User: How does an antibody grip a surface where acidic side chains sit among exposed hydrophobic ones? Covering the greasy patches risks stripping water from the charges beside them. The site is on ferredoxin from Richelia, and the binder is an antibody Fv.

Target: MSNINFINEKKEVVAATGANLRQKAIENGVGIYKIFGKMMNCSGCGQCGTCAVEILDGIENLSSPTEAENRLLRKKPANFRLACQTLVNGSVDVVTKP

Starting design: VH: QVQLLESGAELARPGASVKLSCKASGYSFTFYDMQWVRQRPGQGLEWIGAIDPENGDTRYSQKFKGKATLTADTSSSTASMQLSSLASEDSAVYYCARGITLLKYWGQGTSVTVSS VL: DIQMTQSPSSLSASLGGKVTITCKANQDINKRLAWYQHKPGKGPRLLIYYADYLNSGISSRFSGSGSGRDYSFSISNLEPEDAATYYCLQFEDLPQTFGGGTKLEIK

Backbone model:
Amino acid sequence: MSNINFINEKKEVVAATGANLRQKAIENGVGIYKIFGKMMNCSGCGQCGTCAVEILDGIENLSSPTEAENRLLRKKPANFRLACQTLVNGSVDVVTKP
Amino acid sequence: QVQLLESGAELARPGASVKLSCKASGYSFTFYDMQWVRQRPGQGLEWIGAIDPENGDTRYSQKFKGKATLTADTSSSTASMQLSSLASEDSAVYYCARGITLLKYWGQGTSVTVSS
Amino acid sequence: DIQMTQSPSSLSASLGGKVTITCKANQDINKRLAWYQHKPGKGPRLLIYYADYLNSGISSRFSGSGSGRDYSFSISNLEPEDAATYYCLQFEDLPQTFGGGTKLEIK
Repeated sequence: MSNINFINEKKEVVAATGANLRQKAIENGVGIYKIFGKMMNCSGCGQCGTCAVEILDGIENLSSPTEAENRLLRKKPANFRLACQTLVNGSVDVVTKP
Repeated sequence: QVQLLESGAELARPGASVKLSCKASGYSFTFYDMQWVRQRPGQGLEWIGAIDPENGDTRYSQKFKGKATLTADTSSSTASMQLSSLASEDSAVYYCARGITLLKYWGQGTSVTVSS
Repeated sequence: DIQMTQSPSSLSASLGGKVTITCKANQDINKRLAWYQHKPGKGPRLLIYYADYLNSGISSRFSGSGSGRDYSFSISNLEPEDAATYYCLQFEDLPQTFGGGTKLEIK
């Protein structure tokens, strides 16, 4: 089991290994989209950057970045991920709407 | 558990160089930067720089360019800082800390004393 | 570089009391601020990060608040072990920069 710490929301979510980060945020009432992304996102298909999150700790517990992430986040710091493209395999500290 | 074990106290003469080490355990060494911070006697904490152990990229505070050289050895999970051309103002306690941005885990510090 | 102004530089307080320390940045740091406790002979200990998030294993007597440029840190129900120097650190941009520190004495 993995603990996802949503830092802004002060919410700890327990998830099975391999859980999708976007899905766990949504299931637990954690908003991951800014105002425009809330209206104009790709519903987790990896075609937009609106589900971006910042990882403060636990990055080694996440699935490897996808090609979509490498393209969409190329100008972002190394600790940014797309929630829709990220599987969680251990504890992680996540900042939403960075 | 994450641990950062720093090397022992150093006594050096002005003009010499010393190499401080920070051995990491309890996490995947290449997934995080190693950052370095110092505290001179009676002073606050100062950021020195950071190294990405995966590719060797470094970043330095302008004050420490030319003074500090950061390296990392992935086979031993050890980050190192070499301080060159030591002067009395380099006498301080030097810390390593793990984090890409947030410095969550810290070593115990290495005292460097430069005496004339 | 982002400058952090921490105040006060020192203070003295009684057991069971409460203290508040502030840090002000010269630009918006978007809550990328951490608070550390530092005792001689030990590495700094992370208490609060992202302005108000309590680090795992840290007593809820420690708290933080703030946004933008202005941040506060408080310790309630002071214990003898709280005697230390406290620092804020901004991690919004490089170089990372500390406040000047606050030395807390317990009487």

Expert: A covered charge generally needs a polar partner in place of water. All structures and outcomes here are computed, so experiments might show something different. Numbering is sequential along each chain; antibody residues are marked heavy or light, and the rest are the target's.

User: What does heavy E54K do?

Expert: Heavy Glu54, in CDR-H2, has no lasting contact with the target. The variant comes out ahead in the prediction and becomes the incumbent, the design on which further substitutions are made. The lysine finds no partner either, so contacts don't explain the gain, though positive charge may suit an acidic site from a distance.

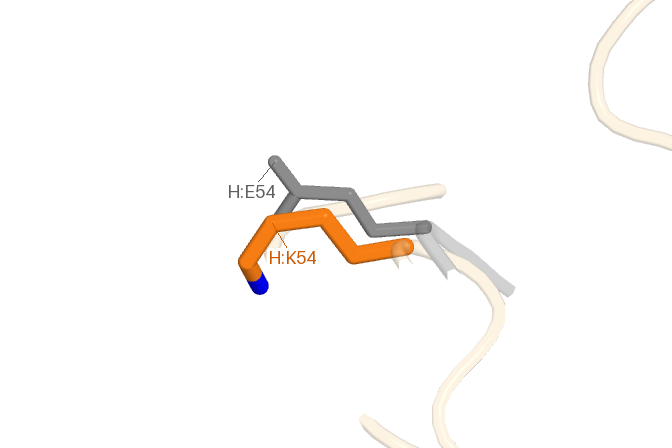
Heavy E54K, with the old side chain gray and the new orange; target residues, otherwise blue, are too distant to appear. Only one of the repeated predictions is pictured each time, with dashes for its possible hydrogen bonds; some don't hold up in repeat predictions, and the text doesn't count them.

User: What about heavy Y32F?

Expert: Heavy Tyr32, in CDR-H1, rests against Ile59 and Glu60 and hydrogen-bonds to Asp57, Glu60 and the backbone of Gly58 and Ile59. The substitution is predicted to weaken binding. Phenylalanine keeps the packing but loses those bonds, and the salt bridges from heavy Arg98 to Asp57 and heavy Lys104 to Asp93 also go. The hydroxyl probably anchors this polar region.

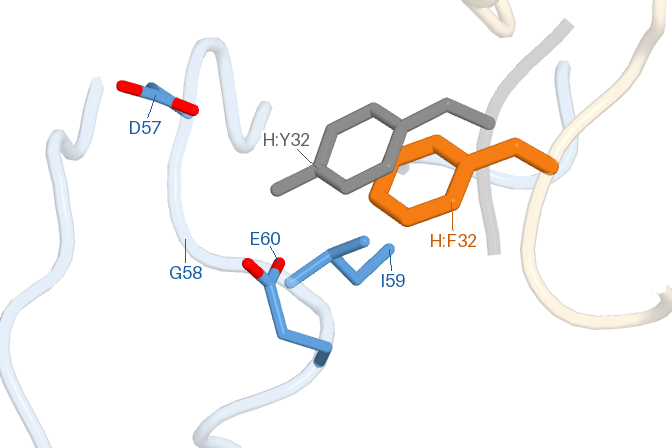
Heavy Y32F beside target Asp57, Gly58, Ile59 and Glu60.

User: And heavy F31Y + heavy K104Y?

Expert: Heavy Phe31 lies against Ile59 and Glu60, while heavy Lys104, in CDR-H3, forms salt bridges with Asp57 and Asp93. This pair comes out far behind in the prediction. Both tyrosines preserve the packing, but a hydrogen bond to Asp93 replaces the bridges. Lost charge pairing is a likely cost, though neither substitution is isolated.

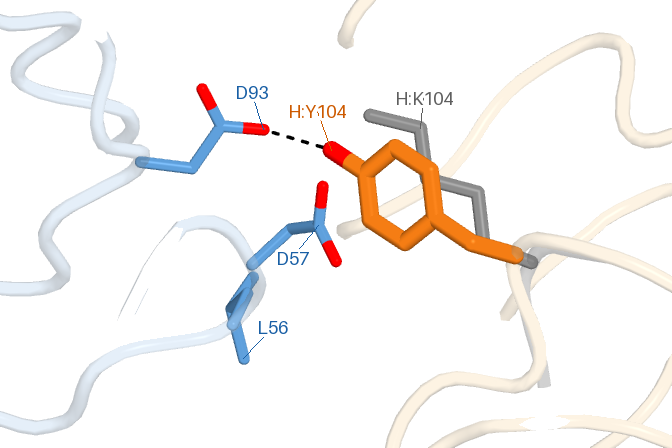
Heavy K104Y with target Leu56, Asp57 and Asp93.

User: How does heavy Y32K + heavy I100H fare?

Expert: Heavy Tyr32 bonds to the stretch from Asp57 to Glu60, and heavy Ile100, in CDR-H3, touches Ile59 and Asn79. The variant is predicted to destabilize the complex. Lysine forms salt bridges with Asp57 and Glu60 but misses the backbone, histidine only grazes Glu60, and heavy Arg98 loses Asp57. New charge pairs apparently cannot repay the lost bonds and packing.

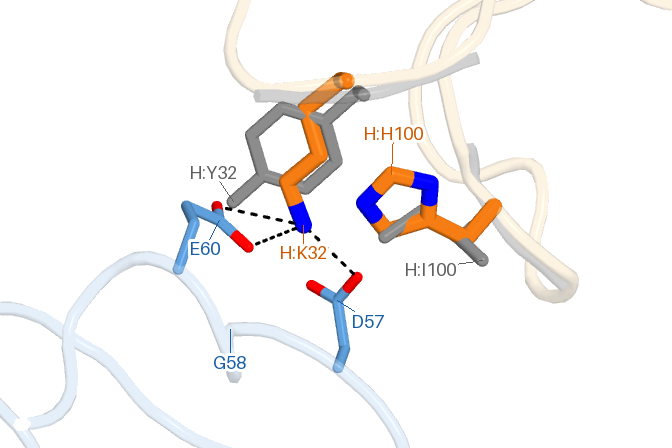
Heavy Y32K + heavy I100H near target Asp57, Gly58 and Glu60, with the old binder overlaid on the new pose.

User: What happens with heavy Y32F + light Y53Q?

Expert: Heavy Tyr32 holds that same stretch, and light Tyr53, in CDR-L2, covers Ile7 and Lys10. The combination comes out behind in the prediction. Phenylalanine again lacks the hydrogen bonds, and glutamine keeps only Ile7. Since heavy Y32F is unfavorable alone, the glutamine's share is unclear.

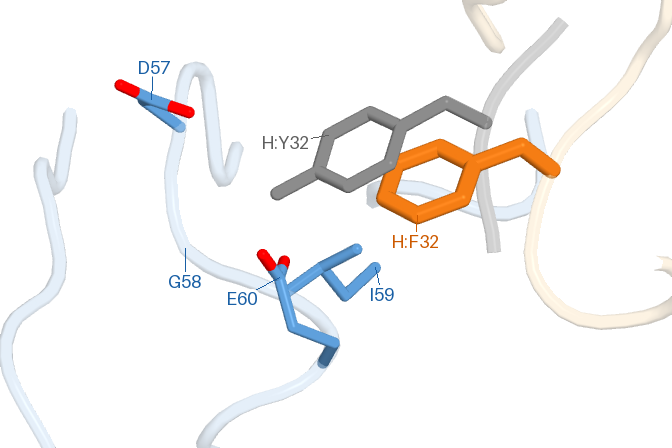
Heavy Y32F alongside target Asp57 through Glu60.

User: And heavy Y27F + light L94E?

Expert: Heavy Tyr27, in CDR-H1, just brushes Glu60, and light Leu94, in CDR-L3, has no stable target contact. Together the substitutions are predicted to strengthen binding, and both join the incumbent. Neither new residue gains a contact, but heavy Ser28 now packs against and hydrogen-bonds to Glu60, while heavy Tyr32 loses its bond to Asp57. CDR-H1 may settle differently, though the credit cannot be divided.

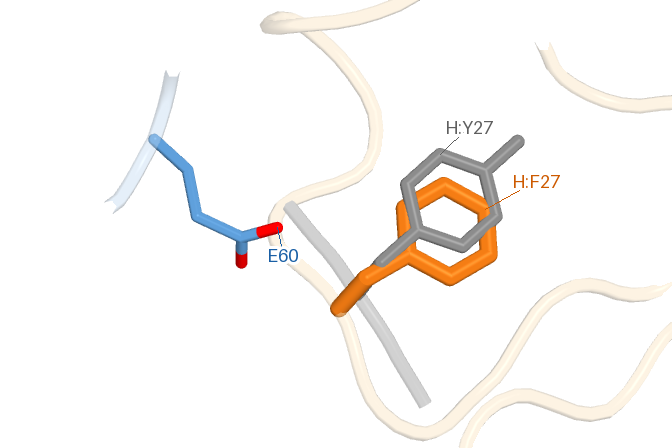
Heavy Y27F near target Glu60.

User: What of heavy S28N + heavy F31E?

Expert: Heavy Ser28 bonds to Glu60, and heavy Phe31 leans on Ile59 and Glu60. In the prediction, this variant comes out behind. Asparagine retains the backbone hydrogen bond but not the side-chain one, and glutamate gives up Ile59. Placing an acid against Glu60 may add repulsion.

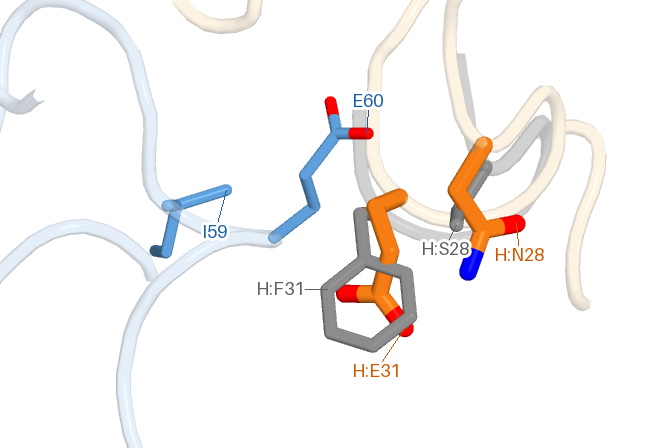
Heavy S28N + heavy F31E with target Ile59 and Glu60.

User: How about heavy S28G + light F91Y?

Expert: Heavy Ser28 engages Glu60, while light Phe91, in CDR-L3, hardly reaches Leu56. The pair is predicted to weaken binding. Glycine only skims Glu60, tyrosine gains nothing at Leu56, and packing is lost between light Tyr49 and Asp93 and between light Tyr50 and Leu56. New contacts elsewhere, including hydrogen bonds to Asp57, seem not to compensate. Either substitution could be responsible.

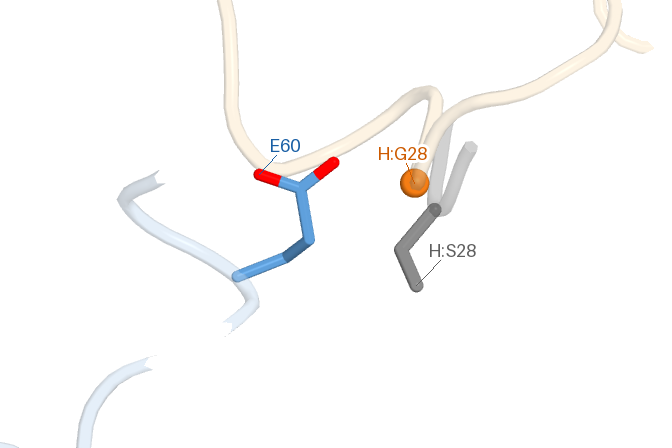
Heavy S28G beside target Glu60.

User: What does light Y50P + light Y53L do?

Expert: Light Tyr50 spreads over Ile7, Asn8, Leu56 and Val95 and hydrogen-bonds to Asn8; light Tyr53 covers Ile7 and Lys10. The variant is predicted to destabilize the complex greatly. Proline scarcely meets Ile7 and Asn8, and leucine holds only Ile7. Smaller side chains probably leave the hydrophobic patch poorly covered, and proline may also distort CDR-L2.

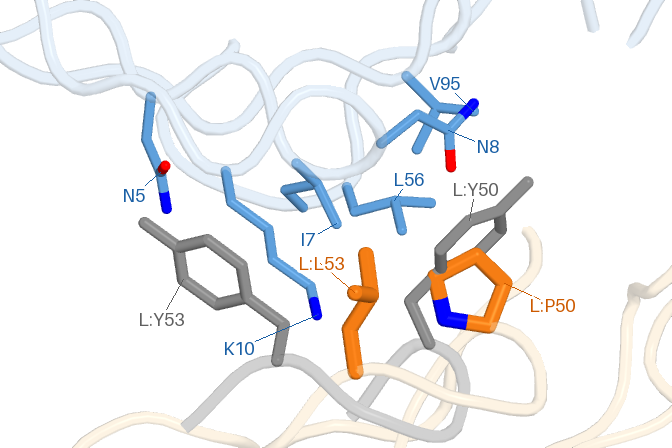
Light Y50P + light Y53L facing target Ile7, Asn8, Lys10, Leu56 and Val95.

User: And heavy F31Y + light Y49R?

Expert: Heavy Phe31 touches Ile59 and Glu60. Light Tyr49, a framework residue, sits against Ile7, Leu56 and Asp93 and hydrogen-bonds to that aspartate. These substitutions come out far behind in the prediction. The new tyrosine keeps the phenylalanine's contacts, but arginine offers only a salt bridge to Asp93, plausibly a poor trade for aromatic packing.

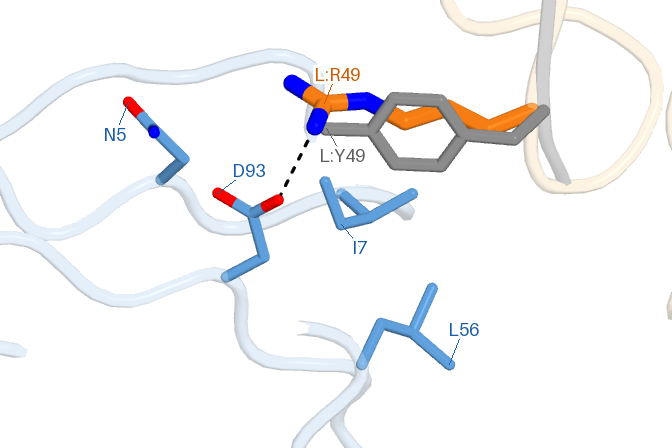
Light Y49R with target Asn5, Ile7, Leu56 and Asp93.

User: What about heavy Y32M + light Y50N?

Expert: Heavy Tyr32 bonds to Glu60 and the neighboring backbone, and light Tyr50 spans Ile7, Asn8, Leu56 and Val95. Replacing both is predicted to weaken binding sharply. Methionine makes only glancing contacts, while asparagine keeps Ile7 and the bond to Asn8 but loses Leu56 and Val95. The likely cost is a looser hold by both chains.

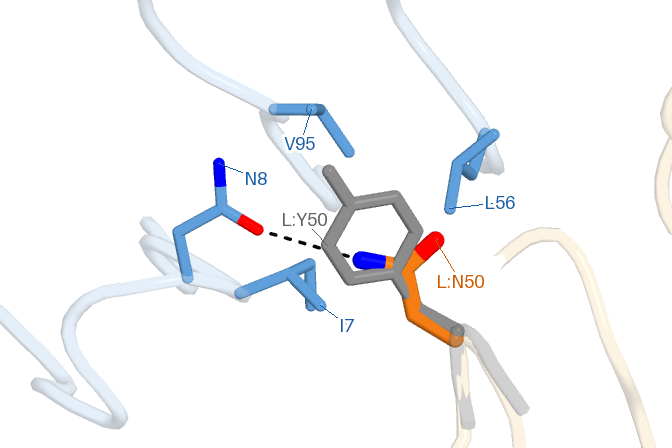
Light Y50N among target Ile7, Asn8, Leu56 and Val95.

User: How does heavy T101Q fare?

Expert: Heavy Thr101, in CDR-H3, lightly brushes Glu54, Leu56 and Asn79. The variant comes out behind in the prediction. Glutamine brushes the same residues, so the contacts offer no explanation.

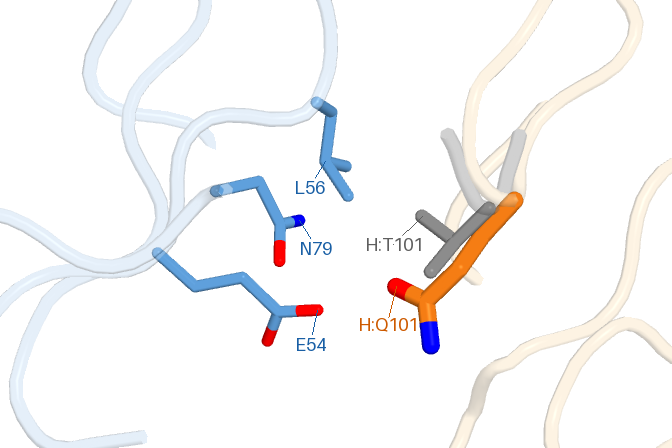
Heavy T101Q near target Glu54, Leu56 and Asn79.

User: And heavy Y32F + heavy Y105W?

Expert: Heavy Tyr32 bonds to Gly58, Ile59 and Glu60, while heavy Tyr105, in CDR-H3, grazes Asp57. The pair is predicted to destabilize the complex. Phenylalanine again packs without bonding, tryptophan has no lasting contact, and heavy Ser28 lets go of Glu60. The missing hydroxyl could account for this without any harm from tryptophan.

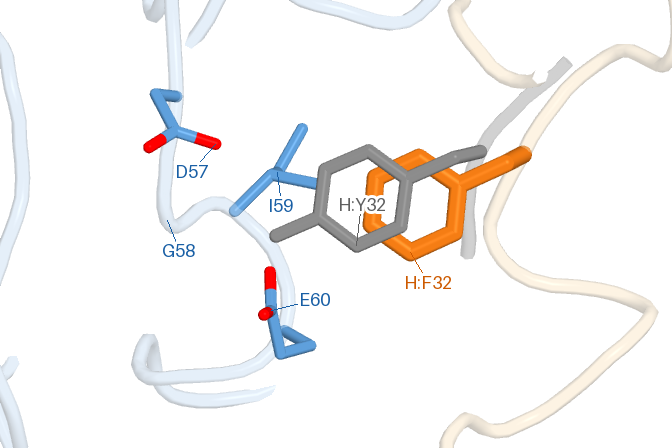
Heavy Y32F facing target Asp57, Gly58, Ile59 and Glu60.

User: What happens with heavy F27N + light Y49R?

Expert: Heavy Phe27 skims Glu60, and light Tyr49 contacts Ile7, Leu56 and Asp93. In the prediction, the variant comes out far behind. Asparagine still skims Glu60, though heavy Ser28 loses its hold there, and arginine again keeps only Asp93. Both light Y49R variants suffer large setbacks, which points to the lost ring without isolating it.

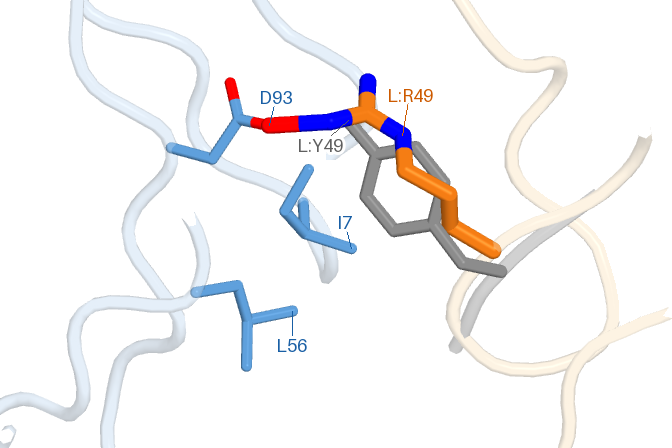
Light Y49R beside target Ile7, Leu56 and Asp93.

User: What of heavy S28G + light R32H?

Expert: Heavy Ser28 bonds to Glu60, and light Arg32, in CDR-L1, forms a salt bridge with target Glu54. The combination is predicted to stabilize the complex and becomes the incumbent. Glycine keeps a backbone hydrogen bond to Glu60, while histidine both hydrogen-bonds to Glu54 and lies against it. Heavy Phe31 loses Ile59, and light Tyr50 loses Asn8. Histidine's fit may outweigh these losses, but it is never tried alone. Heavy S28G also appears in a losing variant, so its own effect is uncertain.

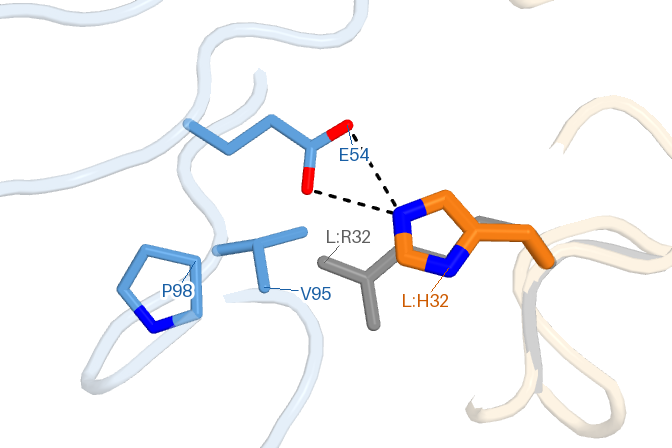
Light R32H with target Glu54, Val95 and Pro98.

User: What does heavy R98E do?

Expert: Heavy Arg98, in CDR-H3, forms a salt bridge with Asp57. Reversing its charge is predicted to weaken binding. Glutamate has no steady partner and is probably repelled by the aspartate; light Tyr49 also loses packing against Ile7 and Asp93.

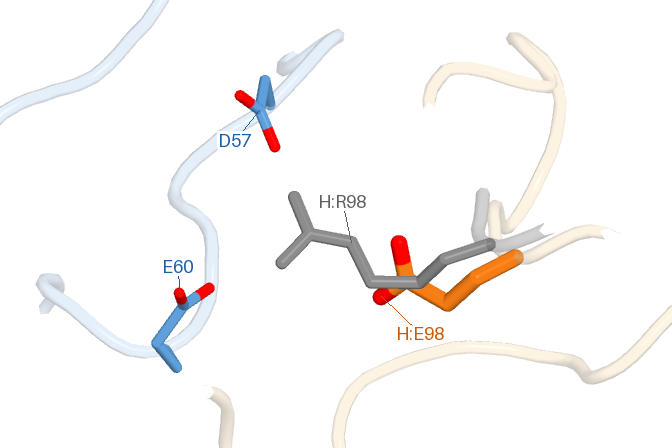
Heavy R98E near target Asp57 and Glu60.

User: How about heavy F27N + light Y53F?

Expert: Heavy Phe27 grazes Glu60, and light Tyr53 rests on Ile7 and Lys10. This variant comes out behind in the prediction. Both replacements keep those contacts, but backbone hydrogen bonds vanish between heavy Gly28 and Glu60 and between light Asp52 and Lys10. Small loop shifts from either substitution may be the cause.

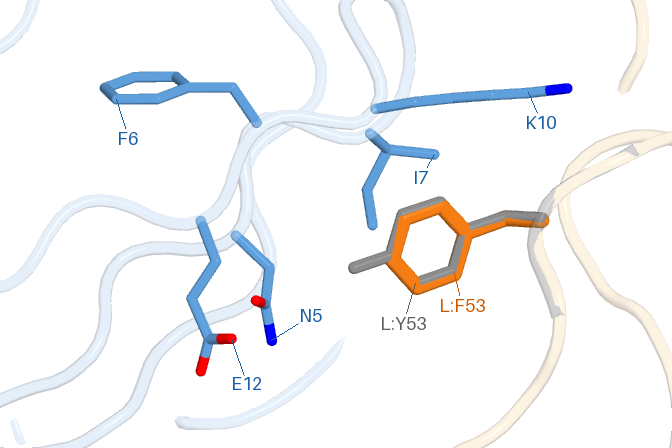
Light Y53F with target Asn5, Ile7, Lys10 and Glu12.

User: Which design stands best overall?

Expert: The incumbent carrying heavy Y27F + heavy S28G + heavy E54K + light R32H + light L94E, which comes out far ahead of the start in the prediction and has a confidently modelled interface.

Final design: VH: QVQLLESGAELARPGASVKLSCKASGFGFTFYDMQWVRQRPGQGLEWIGAIDPKNGDTRYSQKFKGKATLTADTSSSTASMQLSSLASEDSAVYYCARGITLLKYWGQGTSVTVSS VL: DIQMTQSPSSLSASLGGKVTITCKANQDINKHLAWYQHKPGKGPRLLIYYADYLNSGISSRFSGSGSGRDYSFSISNLEPEDAATYYCLQFEDEPQTFGGGTKLEIK

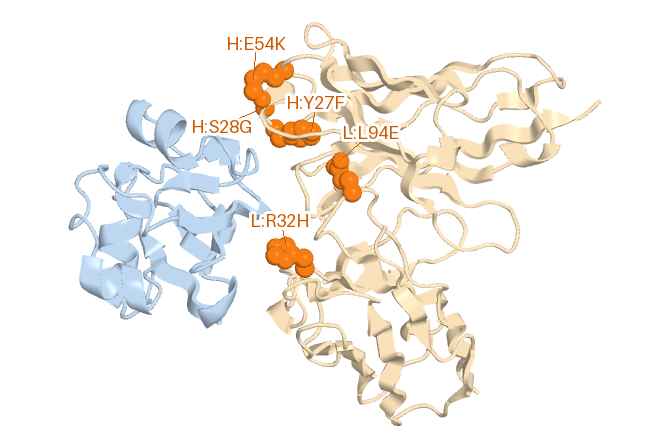
The whole final complex, with the target pale blue, the binder pale orange and side chains that differ from the start as orange spheres.

User: What does this target want from a binder?

Expert: At the acidic residues, the predictions favor positive side chains at heavy 98 and 104, facing Asp57 and Asp93, and tyrosine at heavy 32, whose hydroxyl reaches Glu60 and the nearby backbone. Over Ile7, Leu56 and Val95 they favor the tyrosines at light 49, 50 and 53, although that evidence comes from paired substitutions.

Around this core, the best model has heavy Phe31 and the heavy Gly28 backbone at Glu60, heavy Ile100 against Ile59 and Asn79, light His32 at target Glu54, and light Asp52 paired with Lys10. Lysine at heavy 54 and threonine at heavy 101 are preferred to the alternatives tried, for reasons the contacts leave open.

The predictions argue against removing the heavy Tyr32 hydroxyl, setting acids against the target's acids, and giving up a well-packed ring to gain a salt bridge.